# Fitting a nanobody to a bacterial YopX family protein

How can a nanobody cover a surface that is both greasy and acidic? This site on a bacterial YopX family protein offers nonpolar side chains to bury, but among them lie carboxylates and backbone groups that need water or a polar partner.

Target sequence: MRKIIFRAKKTADKEWVLGGYVQAIQTDKETGFNKDTHFVMENNGLANEVDPETVCQYTGLTDKNGRKIFEGDICDFSVFDYNGSDTKYKGVVVYTGSRFMLWKSEKSEYYGSDGGFDLDWVVGQDDEFEIIGNIFYNPELIGD

Starting nanobody: EVQLVESGGGLVQAGGSLRLSCVASGITRPPFLMAWYRQPPGNERDWVATIIGDATVYADSVKGRFTVSRDNAKNTLYLQMNSLEPEDTATYYCWDSHRDIWGQGTLVTVSS

Co-folded model of the target and the binder:
Amino acid sequence: MRKIIFRAKKTADKEWVLGGYVQAIQTDKETGFNKDTHFVMENNGLANEVDPETVCQYTGLTDKNGRKIFEGDICDFSVFDYNGSDTKYKGVVVYTGSRFMLWKSEKSEYYGSDGGFDLDWVVGQDDEFEIIGNIFYNPELIGD
Amino acid sequence: EVQLVESGGGLVQAGGSLRLSCVASGITRPPFLMAWYRQPPGNERDWVATIIGDATVYADSVKGRFTVSRDNAKNTLYLQMNSLEPEDTATYYCWDSHRDIWGQGTLVTVSS
């Protein structure tokens, strides 16, 4: 079973936190309106309210350095053809509701959605797959 | 249940401008990445522009002429297209990375 881990920015201090993710819908008993609140639970049981736009799930995969690959990571990778020649890409890890993929601006030679590769397949065929940043700290990298 | 609806396409003279909108319904948080693609008549779908958080990236053919933006409160993605050229003629689609869904498209025709 893949470990279920998330990272997100805390609303209180904008620091990143790692743990279990809980989306809570709370009803205000006086007004009846619902509030949609997002938390990341650390191993010590602390619940941290987080910005939902920064919630990144762990893919279950690691890069060449053993680093856990998360949604929003910016990665360098190669796709190898039949002859063993490679094409190098820079892509962003995104979740598509059923799978993780690497979005990139160039058209793909391989089957998949326009602009992307299946993450599991890429990592399986590229031993040099490497996280080089993420969209929250290194947004300038996606423009290269 | 989740739908993307593009609008704002039409016929415009070369050098003109259009603003496309893509409204998302049925979502509770904005996706990390939304993108515009276009399909010229008789051709494959090509990437145009992407927004991730506050960062934007453009295809070389539209850089300086097109601007992508979004309003997360309205779940709407925009494409401002200026200095339009006949080669910009295409059906324009928006894409929601979180759900891997596309809109039905809006046709832009640029006449010379």

All structures and binding changes here are computed predictions, not measurements. Residues are numbered sequentially along each chain, not by an antibody scheme. Each design mutates the best nanobody so far, called the reference, and is compared with it.

## F32Y, W95K and S97Y

With F32Y, W95K and S97Y, the design ranks lower. In the reference, binder Phe32 lies against a patch including target Ile135 and Phe136, while binder Trp95 and Ser97 meet target Trp103 and Val94. Lysine is a poor chemical substitute for an aromatic surface, but the mutant cannot be placed reliably, so the cause is uncertain.

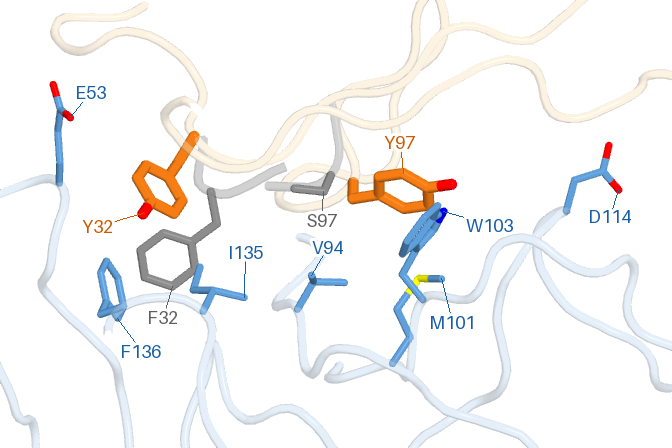
F32Y and S97Y overlaid on the reference pose near target Val94, Trp103 and Phe136, with old side chains gray, new ones orange and target residues blue. Dashes in these pictures mark polar contacts in a single prediction; a bond that most other predictions lack is treated as absent in the text.

## S97L, R99H and D100T

Combining S97L, R99H and D100T gives a poorer predicted binder. These CDR3 positions originally border target Val94 and Thr96. Leucine adds bulk and threonine removes a charge, but no dependable complex emerges to show which change matters.

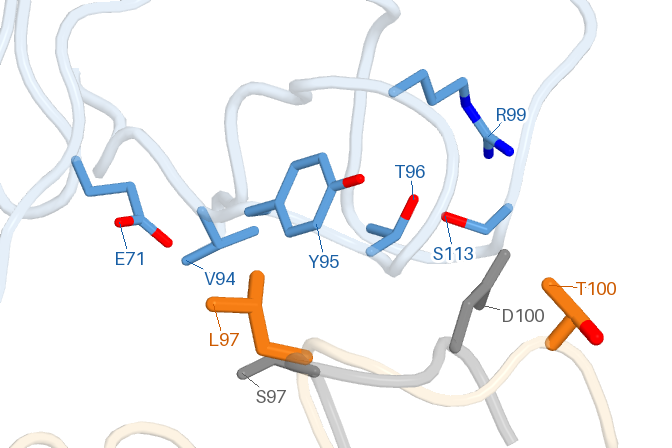
S97L and D100T overlaid on the reference pose near target Val94, Tyr95 and Thr96.

## F32V, L33G and R99Q

The F32V, L33G and R99Q design is expected to reduce affinity. Its pose is unresolved, but shrinking both CDR1 residues plausibly sacrifices nonpolar contact, including that of binder Leu33 with target Val94 and Trp103.

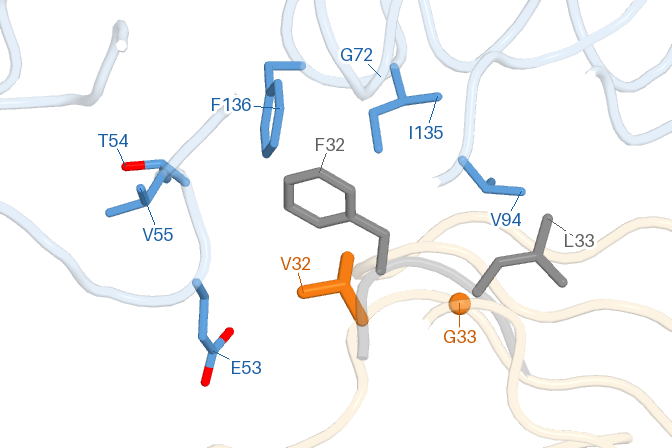
F32V and L33G overlaid on the reference pose near target Val94, Ile135 and Phe136.

## R99G

R99G is predicted to be tolerated, ranking about level with the reference, which stays. Arginine and glycine both only graze target Thr96, suggesting that this side chain contributes little. Elsewhere, the binder gains a hydrogen bond to target Asp144 and loses some packing.

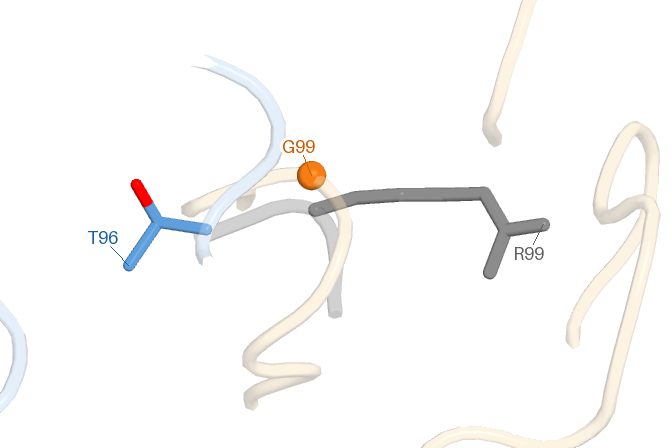
R99G beside target Thr96.

## F32L and T56K

Together, F32L and T56K rank higher and give a new reference. Binder Leu32 keeps contact with target Glu71 and Phe136, though it covers less than phenylalanine did. In CDR2, Lys56 brushes target Asp144, where threonine had no steady partner. Charge attraction may help, but neither mutation is tested alone.

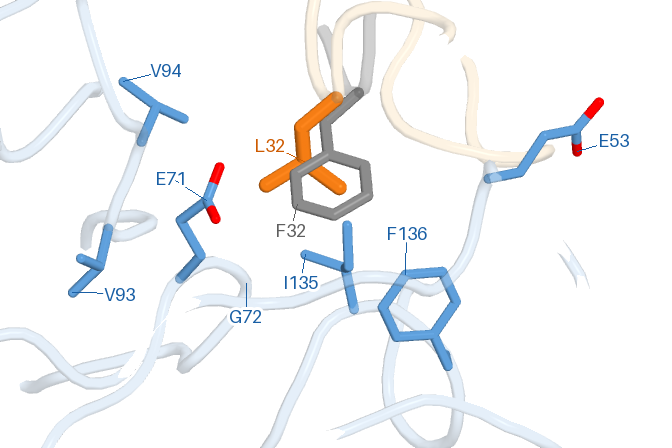
F32L among target Glu71, Ile135 and Phe136.

## R29G and Y58R

The pair R29G and Y58R is predicted to be neutral, leaving the reference in place. Binder Arg29 gives up a salt bridge to target Glu71 and contacts with target Tyr21 and Val55. Neither new residue finds a steady partner, and the nanobody sits differently. The contacts do not explain why these losses cost so little.

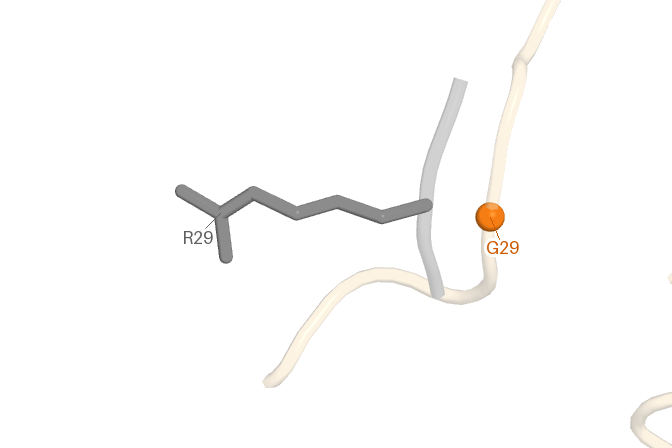
R29G, with the reference binder laid onto the new pose and no target residue close enough to draw.

## R29G, D54G and Y58R

The combination R29G, D54G and Y58R is a better predicted binder and becomes the reference. Binder Arg58 now makes a salt bridge and a backbone hydrogen bond with target Asp144. Binder Gly54 skims target Ile135 and Pro139, whereas aspartate had no lasting contact.

Only D54G separates this design from the previous one, so it makes the difference in this background. Removing a carboxylate near a nonpolar patch may let CDR2 settle where Arg58 can reach its partner.

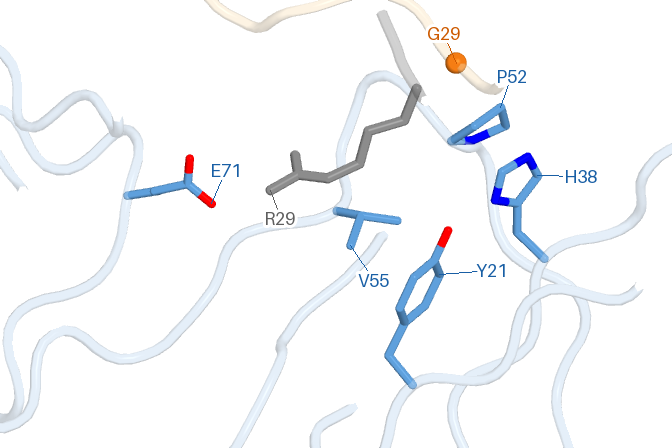
R29G near target Tyr21, Pro52, Val55 and Glu71.

## S97D

S97D alone is predicted to be severely damaging. Binder Ser97 lies lightly against target Tyr95, Thr96 and Gly97. The mutant has no trustworthy pose, but a carboxylate here might shed water without finding a compensating charge.

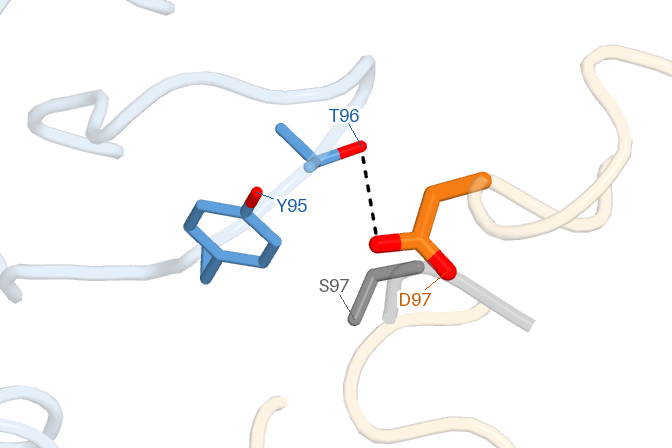
S97D beside target Tyr95 and Thr96.

## K56T and S97R

A design carrying K56T and S97R ranks far lower and cannot be positioned with confidence. The reference's Lys56 bonds to target Asp144 backbone to backbone, which threonine could also do in principle. Lost charge at binder position 56 or crowding at 97 could be responsible.

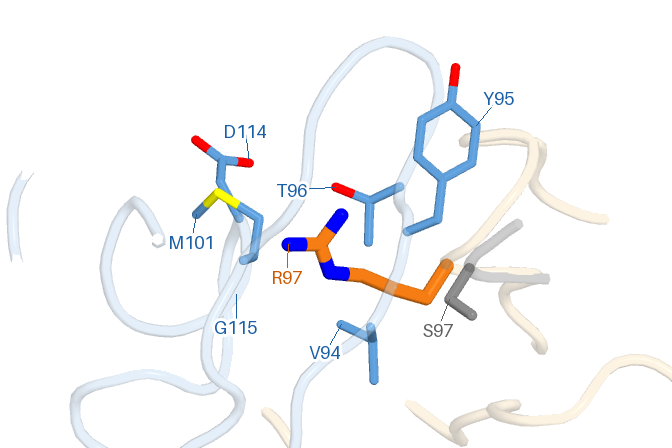
S97R overlaid on the reference pose near target Val94, Tyr95 and Thr96.

## I52W, A55F and R58Y

Introducing I52W, A55F and R58Y is expected to reduce affinity sharply. In the reference, binder Ile52 rests on target Val92 and Ile135, and binder Ala55 on target Pro139 and Ile142. Large rings may not fit there, and tyrosine cannot keep the salt bridge to target Asp144. No reliable pose separates these explanations.

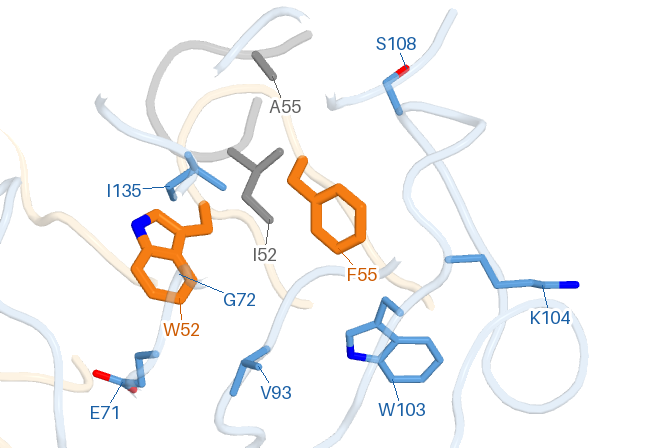
I52W and A55F near target Val93, Trp103 and Ile135.

## G54P

G54P is predicted to be advantageous and is carried forward. Where glycine made only glancing contact, binder Pro54 nestles against target Ile135, Phe136 and Pro139. Its ring supplies uncharged, nonpolar surface and may also stiffen CDR2 in a useful shape.

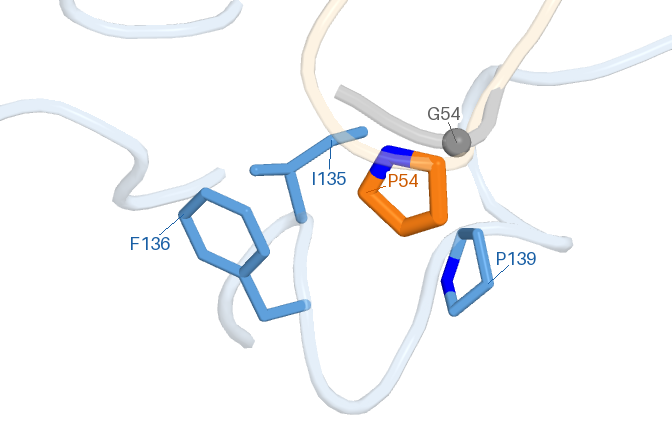
G54P against target Ile135, Phe136 and Pro139.

## P30I, V57Y and S97T

With P30I, V57Y and S97T, the nanobody is a much poorer predicted binder. Binder position 30 loses target Glu53, while Thr97 keeps serine's light contacts. Binder position 57 leaves target Trp103, its tyrosine reaching target Ile142, Gly143 and Asp144 and hydrogen bonding to the backbone of target Pro139.

Meanwhile, binder Pro54 and Ala55 lose target Pro139, and binder Lys56 loses its backbone bond. The new contacts may come at the price of displacing CDR2.

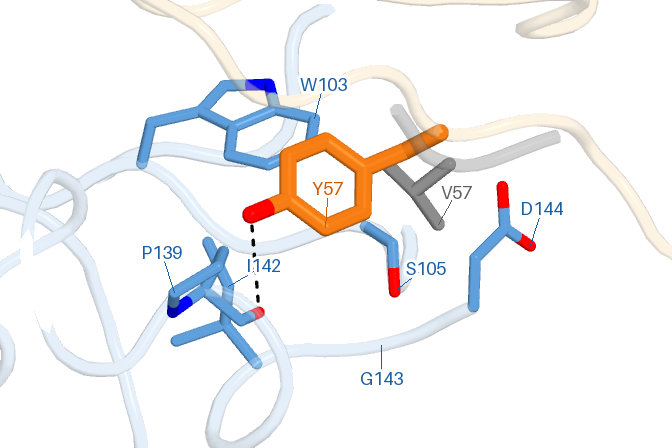
V57Y near target Trp103, Pro139, Ile142 and Asp144.

## A55P

The single mutation A55P ranks far lower, with no credible complex. Binder Ala55 touches target Ile135 and Pro139. Proline removes a backbone NH and restricts backbone angles, and directly after Pro54 it may distort the turn.

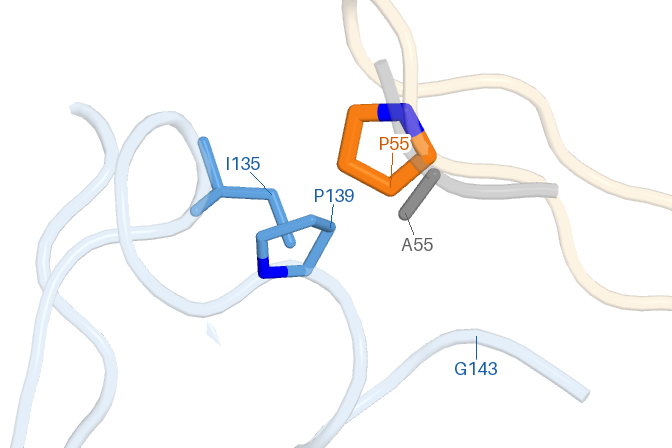
A55P overlaid on the reference pose near target Ile135, Pro139 and Gly143.

## I27R, H98Y and R99N

The trio I27R, H98Y and R99N is expected to enhance affinity and becomes the reference. Binder position 27, previously unengaged, now lies along target Ile25 and hydrogen bonds to the backbone of target Gln23. Binder Tyr98 keeps contact with target Tyr95 and trades histidine's hydrogen bond to target Glu71 for a backbone bond with target Gly97, which binder Asn99 just brushes.

Binder Asp46 loses its salt bridge to target Lys107. Broader CDR1 contact may outweigh this, although no mutation can be credited individually.

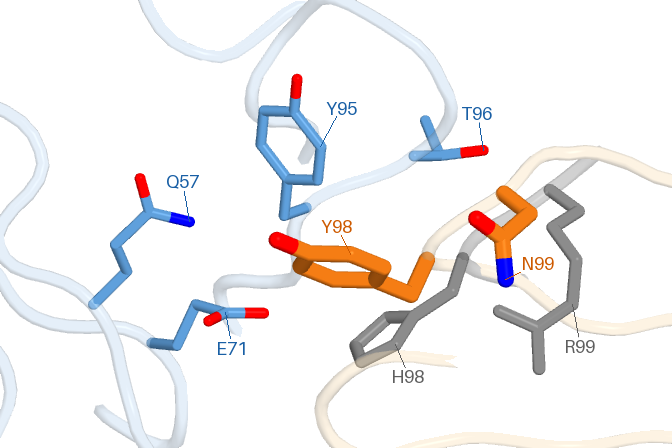
H98Y and R99N near target Glu71, Tyr95 and Thr96.

## P30F, I52F and Y98D

Together, P30F, I52F and Y98D are predicted to be strongly damaging. Binder Phe52 adds contacts with target Trp103 and Ile142, but Phe30 abandons target Tyr21 and Val55 for target Pro52. Binder Asp98 loses the contact with target Tyr95 and brings negative charge close to target Glu71. Repulsion and a shifted CDR1 plausibly outweigh the added packing.

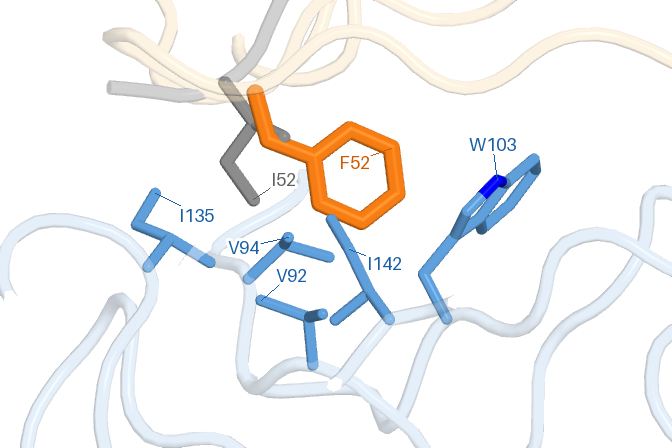
I52F among target Val92, Trp103, Ile135 and Ile142.

## What this target asks of a binder

The best design carries I27R, R29G, F32L, D54P, T56K, Y58R, H98Y and R99N. It ranks far above the starting nanobody, with a confidently predicted interface.

Final nanobody: EVQLVESGGGLVQAGGSLRLSCVASGRTGPPLLMAWYRQPPGNERDWVATIIGPAKVRADSVKGRFTVSRDNAKNTLYLQMNSLEPEDTATYYCWDSYNDIWGQGTLVTVSS

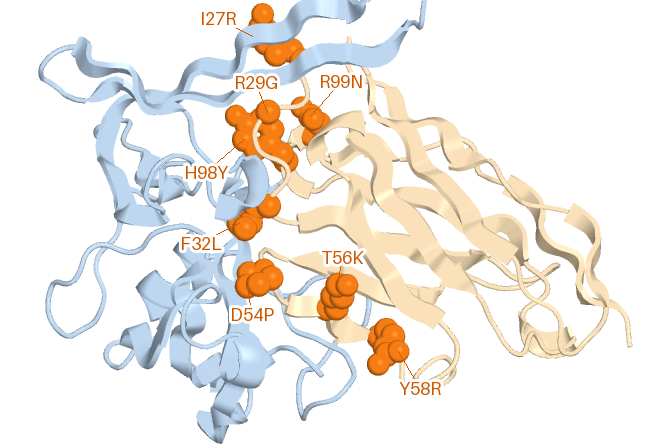
The final complex, with the target pale blue, the binder pale orange and side chains that differ from the start as orange spheres.

The predictions favor a nonpolar center of modest side chains. Binder Leu32 meets target Phe136, binder Leu33 covers target Val94 and Trp103, and binder Ile52, Pro54 and Ala55 gather around target Ile135. Of these, proline at 54 is directly supported by a single mutation.

At the edges, the favored designs pair polar groups: binder Arg58 and the Lys56 backbone with target Asp144, and binder residues 27 to 29 with target Gln23. In CDR3, they keep a small serine at 97 and an aromatic ring at 98 against target Tyr95, with both residues bonding to the backbone of target Gly97.

The clearest things to avoid in the binder are proline at 55 and aspartate at 97, along with aspartate at 54 in the background tested. Other replacements of Ser97, aspartate at 98, replacements of Pro30, and large rings at 52, 55 or 57 also appear only in lower-ranking designs, but always alongside other mutations, so those warnings are less certain.